# Reading an Antibody Interface on a GyrI-like Domain

The target is a GyrI-like small molecule binding domain protein from Pseudomonadota.

Target sequence: MELHTTAPVTVLRRSHRLSLDAVGTQAAQAYADLHAEAQARGLTVNGPPIFATRGLPQEAHTPFDLDFCLPVSGTDLSMLPALRCARRVYEGPLCDLFRHGYQPLLHAMAEAGLRASGDSREVYHVWHGPDAPNNRIEIQIGIVE

Starting antibody, heavy-chain and light-chain variable domains, each numbered sequentially: VH: QVQLQESGAEVMKPGASVKISCKATGYTLKDYKLEWMKQRPGGGLEYIGEIKPKDGTTYYNEKFKGKATFTADTSSNTAYMQLSSLTSEDSAVYYCARESDSGYYWGQGTTLTVSS VL: DIELTQSPATLSVTPGDSVSLSCRASQSVLYYLHWYQQKSHEPPRLLIKYASTLQSGIPSRFSGSGSGTDFTLSINSVETEDFGMYFCGQTGFLPITFGGGTKLEIK

Every structure and every effect on binding described here is a structure prediction model's plausible guess; nothing has been measured.

## Heavy-chain and light-chain loops around the target's R99

Problem: Does heavy-chain E50D/D101G reduce the binder's affinity for the target?

Solution: Yes, predicted affinity seems to decrease, and by a large margin. In the working design, E50 in CDR-H2 hydrogen-bonds to target H100. D101 in CDR-H3 packs against target P130, and its backbone hydrogen-bonds to target D131. The model finds no reliable placement for the variant, so its new contacts cannot be read. Glycine has no side chain to rest on P130, which may contribute, but the two mutations are not separated. The working design stays as it was.

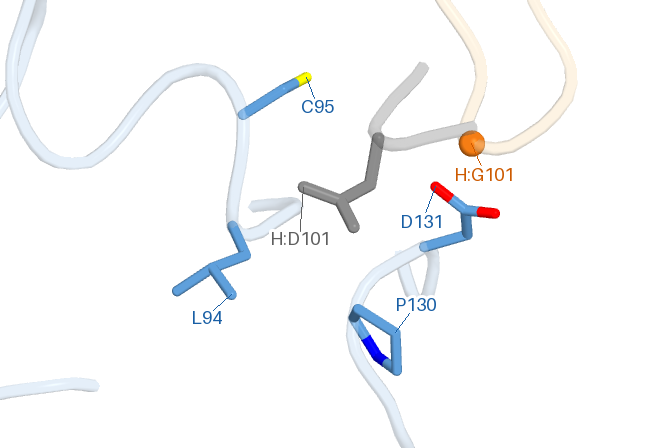
Heavy-chain D101G, laid onto the earlier design's pose, near target L94, C95, P130 and D131; the old side chain is gray, the new one orange and the target's residues blue. Each close-up shows one of several predicted models, with close polar atoms joined by dashes; the text goes by what most predictions agree on, which may be fewer bonds.

Problem: Does light-chain Y32H/G92E confer improved recognition of the target?

Solution: No, recognition is predicted to worsen greatly. Y32 in CDR-L1 packs on target F98, while G92 in CDR-L3 makes only slight contact with target F98, R99 and Q103. The variant's pose is too uncertain to show what replaces these contacts. Histidine is smaller and more polar than tyrosine, so it may suit the F98 surface less well; the share due to G92E is unknown. Neither mutation is kept.

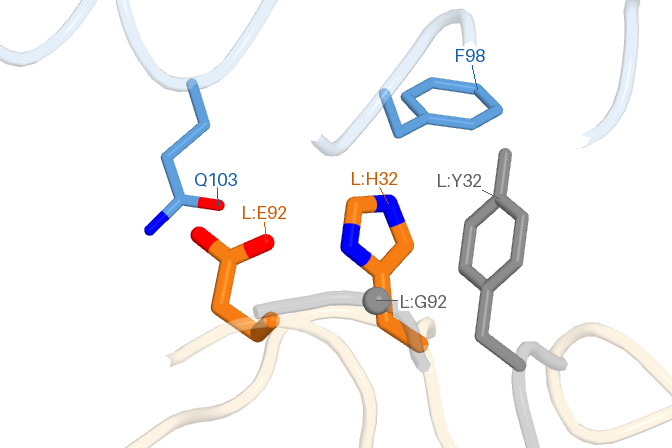
Light-chain Y32H and G92E near target F98 and Q103.

Problem: Is the target bound more firmly with heavy-chain D101G/S102A than with the working design?

Solution: No, far less firmly, by the model's estimate. Both residues sit in CDR-H3. D101 packs on target P130 and uses its backbone to hydrogen-bond to target D131; S102 also hydrogen-bonds to D131. Alanine cannot make a side-chain hydrogen bond, and glycine gives up D101's side chain, so either loss might matter. No trustworthy new pose shows which does, and the working design is unchanged.

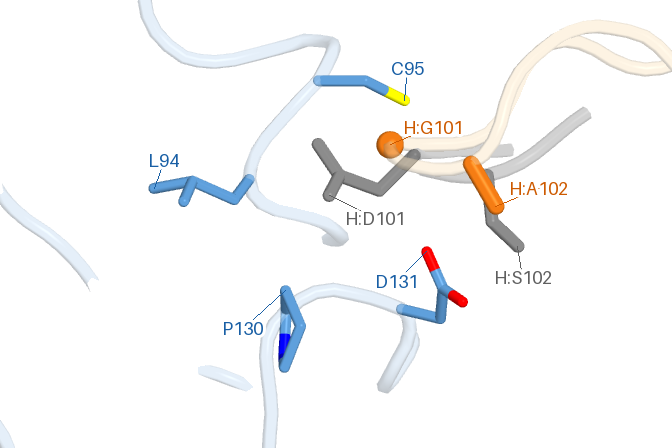
Heavy-chain D101G and S102A near target L94, C95, P130 and D131.

Problem: Does heavy-chain E99L/S100I reduce affinity for the target?

Solution: Yes, affinity seems to decrease a great deal in the prediction. E99, in CDR-H3, forms a salt bridge with target R99 and packs on target C95, although it also lies near the like-charged target D96. Its neighbor S100 only grazes target C95 and D131. Leucine has no charge to pair with R99, a likely cost, though S100I changes at the same time and the new contacts are unresolved. The variant is set aside.

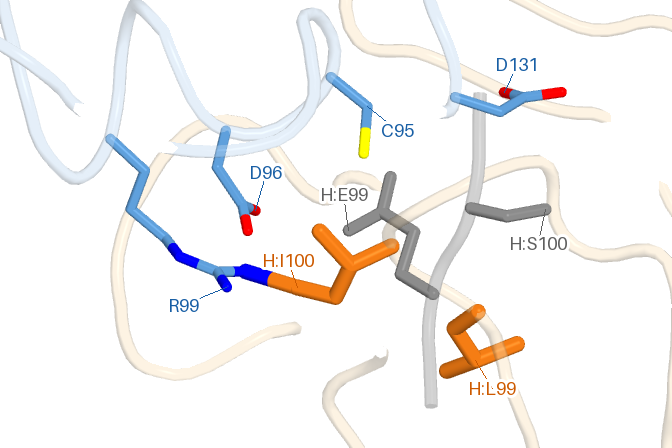
Heavy-chain E99L and S100I near target C95, D96, R99 and D131.

Problem: Does light-chain S28T/L94R improve recognition of the target?

Solution: No, recognition is expected to worsen by a wide margin. S28 in CDR-L1 hydrogen-bonds to the backbone of target Q58, and L94 in CDR-L3 packs on target R99. No dependable pose emerges for the variant. An arginine at position 94 would bring positive charge toward the positive R99, a plausible source of repulsion, whereas S28T keeps a small side chain able to hydrogen-bond. Neither mutation is carried forward.

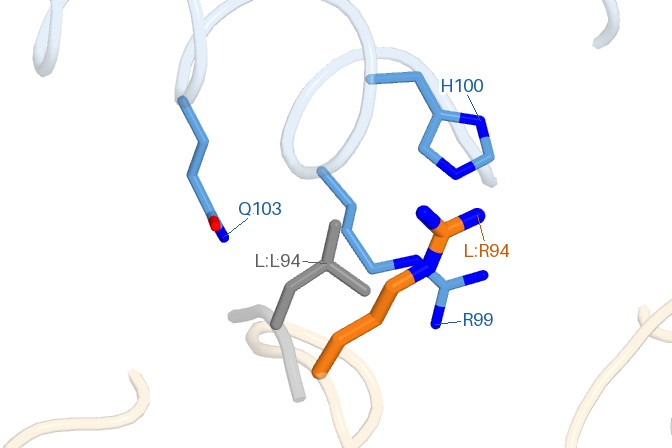
Light-chain L94R near target R99, H100 and Q103.

## The heavy-chain center and the light-chain flank

Problem: Does heavy-chain K33Q/E99I leave the target bound more firmly than the working design does?

Solution: No, less firmly, according to the prediction. K33, in CDR-H1, has a salt bridge with target D96 and both packs on and hydrogen-bonds to target H100, but sits near the like-charged target R99. E99 pairs with R99 and packs on target C95. The mutations remove both charges, and isoleucine cannot replace E99's salt bridge. How much each contributes is unclear, since the new arrangement is not reliably modeled. The working design stands.

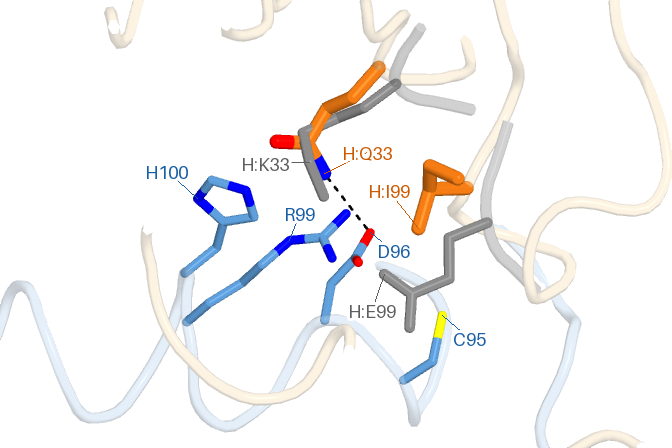
Heavy-chain K33Q and E99I near target C95, D96, R99 and H100.

Problem: Does heavy-chain S102K combined with light-chain Y32F reduce affinity?

Solution: No, affinity seems to increase in the model, and both mutations enter the working design. In CDR-H3, S102 loses its hydrogen bond to target D131, and K102 finds no steady partner. In CDR-L1, F32 keeps the packing on target F98, as expected of another aromatic ring. Elsewhere, heavy-chain R98 gains a salt bridge with D131 and light-chain S52 a hydrogen bond to target H61, while heavy-chain K33 and E50 lose contacts with target H100. These mixed changes do not clearly explain the gain.

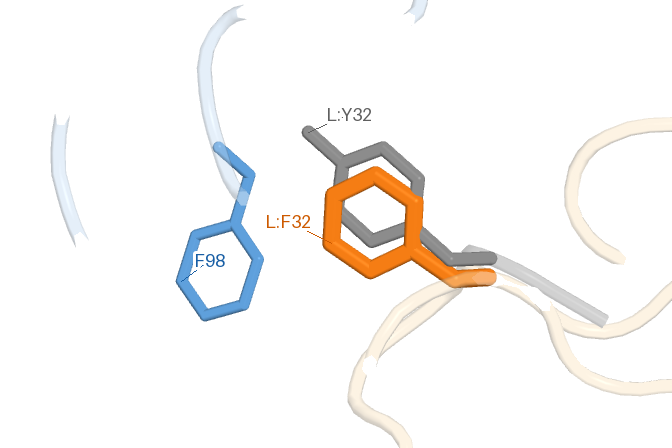
Light-chain Y32F near target F98.

Problem: Does heavy-chain K33Y combined with light-chain L30R confer improved recognition?

Solution: Yes, predicted recognition improves, and both mutations are carried forward. In CDR-H1, K33 gives up its salt bridge with target D96, but also its closeness to the like-charged target R99; Y33 packs on target H100 instead. In CDR-L1, L30 touches only target F98, while R30 packs on target L56, Q58 and F98 and hydrogen-bonds to the backbone of target P57. An aromatic ring beside H100 and a longer, polar side chain on the flank may both help, but the pair was tried together.

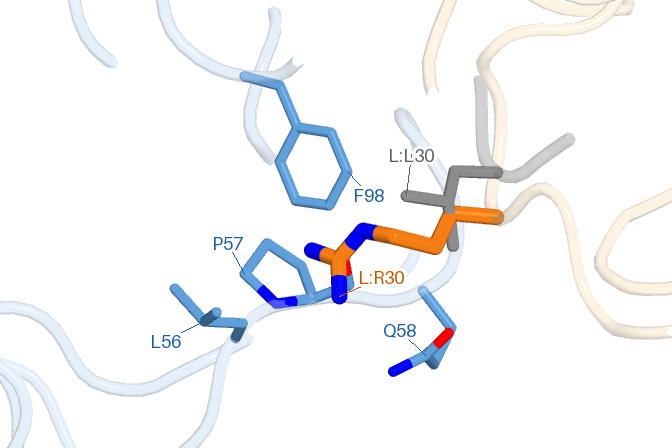
Light-chain L30R near target L56, P57, Q58 and F98.

Problem: Is the target held more firmly with heavy-chain K52L and light-chain I96L than with the working design?

Solution: Yes, more firmly, in the model's view, and both mutations are kept. In CDR-H2, K52 loses a hydrogen bond to the backbone of target E91, and L52 has no steady contact in its place. In CDR-L3, L96 packs on target R99 just as I96 did, the two side chains being similar in size and equally nonpolar. The listed contacts do not account for the improvement.

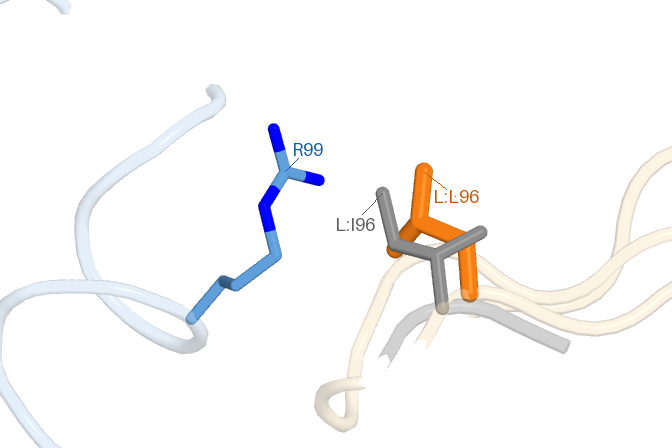
Light-chain I96L near target R99.

## Light-chain CDR-L3 and the residues across from it

Problem: Does light-chain T91E/L94W reduce affinity for the target?

Solution: Yes, affinity seems to decrease, on the model's reckoning. T91 had a backbone hydrogen bond to target R99; E91 forms a salt bridge with R99 and a backbone hydrogen bond to target Q103. Meanwhile L94's packing on R99 disappears, W94 just grazes Q103, heavy-chain Y33 loses its hydrogen bond to target H100, and heavy-chain E99 no longer packs on target C95. The new salt bridge may not repay these losses, since R99 already has acidic partners. The working design is retained.

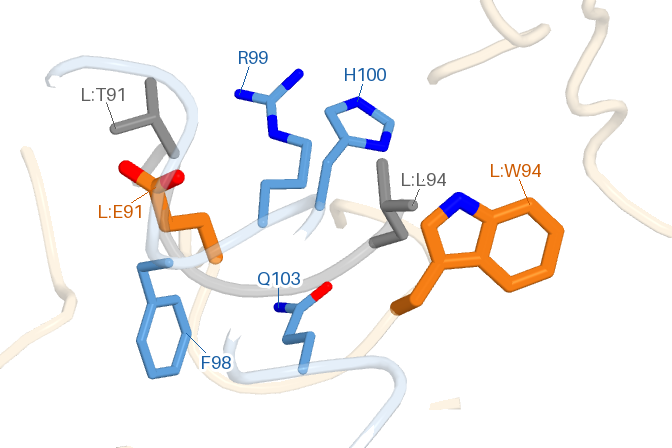
Light-chain T91E and L94W near target F98, R99, H100 and Q103.

Problem: Does light-chain S28T/Y31H improve recognition?

Solution: No; recognition is predicted to be about the same, and the working design stays. Both positions are in CDR-L1. S28 has only a slight contact with target Q58, and T28 does too. Y31 packs on target L20, E59 and A60; H31 keeps L20 and A60 but loses E59. With most of the packing intact, a small effect is reasonable.

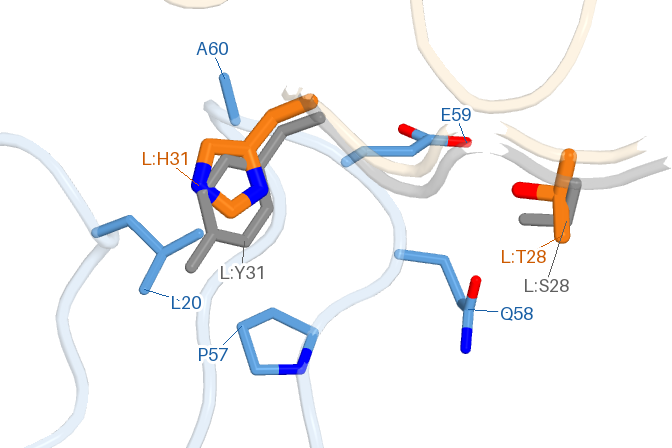
Light-chain S28T and Y31H near target L20, P57, Q58, E59 and A60.

Problem: Does heavy-chain E50H with light-chain L94W bind the target more firmly than the working design?

Solution: No, far less firmly, the model suggests. E50 had a salt bridge with target R99 and a hydrogen bond to target H100; H50 only packs on H100. W94 now reaches target R99, H100, Q103 and P104, with hydrogen bonds to Q103 and the backbone of R99. Those added contacts do not rescue the variant, perhaps because histidine lacks glutamate's negative charge for R99. The mutations are not separated, and neither is adopted.

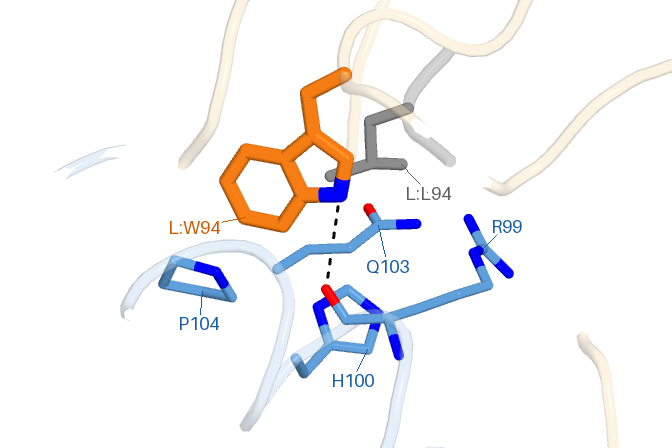
Light-chain L94W near target R99, H100, Q103 and P104.

## The two CDR1 loops and light-chain CDR-L2

Problem: Does heavy-chain Y33G with light-chain R30Q reduce affinity?

Solution: Yes, affinity seems to fall sharply in the prediction. Y33 packs on and hydrogen-bonds to target H100; G33 has only a backbone hydrogen bond to target E91. R30 packs on target Q58 and F98 and hydrogen-bonds to the backbone of P57, whereas Q30 packs on target A28. The whole binder shifts to a different pose, so no single contact explains the drop, though losing the tyrosine's ring may contribute. The working design is unchanged.

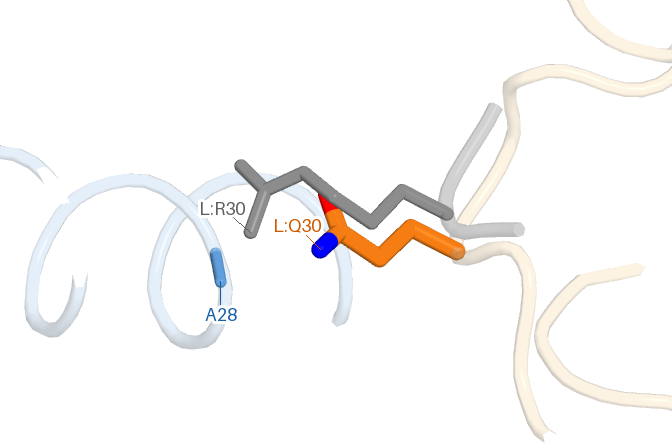
Light-chain R30Q near target A28, with the old binder laid onto the new pose.

Problem: Does light-chain F32W/S52A confer improved recognition?

Solution: No, recognition worsens in the model. W32 still packs on target F98, as F32 does. In CDR-L2, S52 hydrogen-bonds to target H61, while A52 merely packs on it. Light-chain R30 also loses its packing on F98. The larger tryptophan may crowd R30, but the lost hydrogen bond could count as well. Both mutations are dropped.

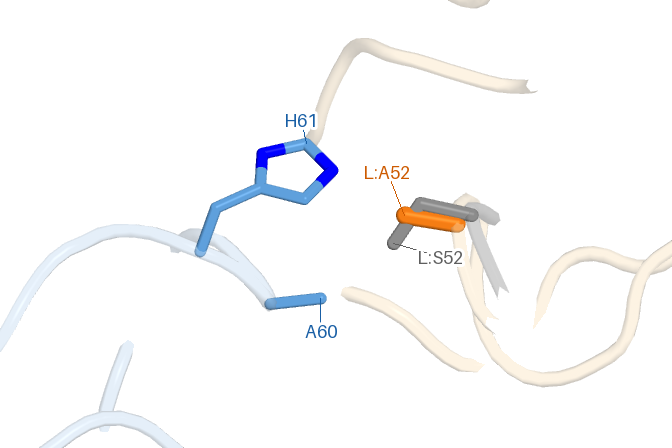
Light-chain S52A near target A60 and H61.

Problem: Is the target bound more firmly with light-chain S52F/F93Y than with the working design?

Solution: No, about as firmly, by prediction. F52 trades the hydrogen bond to target H61 for packing on target D21, A60 and H61. In CDR-L3, Y93 keeps F93's packing on target F98 and Q103, and light-chain R30 gains a hydrogen bond to Q58. Gains and losses may roughly balance. The working design is not replaced.

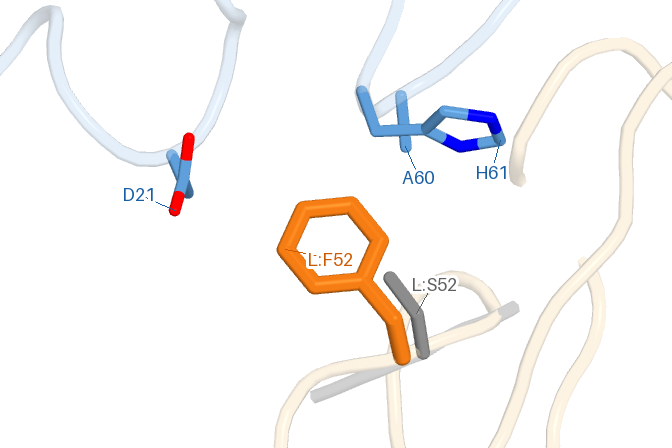
Light-chain S52F near target D21, A60 and H61.

The overall best is therefore the working design carrying heavy-chain K33Y/K52L/S102K and light-chain L30R/Y32F/I96L, predicted to bind far better than the start.

Final design: VH: QVQLQESGAEVMKPGASVKISCKATGYTLKDYYLEWMKQRPGGGLEYIGEILPKDGTTYYNEKFKGKATFTADTSSNTAYMQLSSLTSEDSAVYYCARESDKGYYWGQGTTLTVSS VL: DIELTQSPATLSVTPGDSVSLSCRASQSVRYFLHWYQQKSHEPPRLLIKYASTLQSGIPSRFSGSGSGTDFTLSINSVETEDFGMYFCGQTGFLPLTFGGGTKLEIK

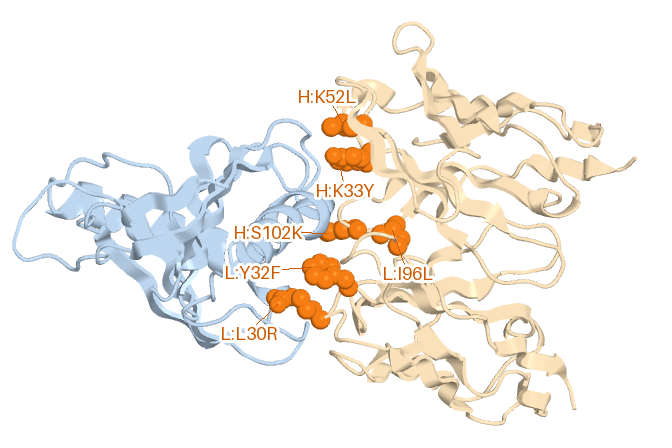
The whole final complex, with the target pale blue, the binder pale orange and the side chains that differ from the start shown as orange spheres.

## What this target wants from a binder

The predictions favor acidic heavy-chain side chains around target R99. E35, E50 and E99 all pair with it, and every variant that changes E50 or E99 scores lower, though always alongside another mutation. A further acid at light-chain 91 brings no evident benefit.

At heavy-chain 33, the predictions favor an aromatic tyrosine beside target H100. Keeping D101 near target P130 also looks prudent, since both variants with D101G fall far behind. Position 102 appears more flexible: lysine is accepted there despite having no steady contact.

On the light chain, position 32 favors a flat, nonpolar phenylalanine against target F98; histidine and tryptophan both appear in weaker variants. Position 30 favors arginine, which reaches target P57, Q58 and F98. Position 94 favors leucine packed on R99, with arginine and tryptophan best avoided, although their partner mutations leave some doubt. Positions 28, 31, 52 and 93 seem to tolerate modest changes, at least in the pairs tried.

The broader lesson is that a new contact helps only if the existing network survives it.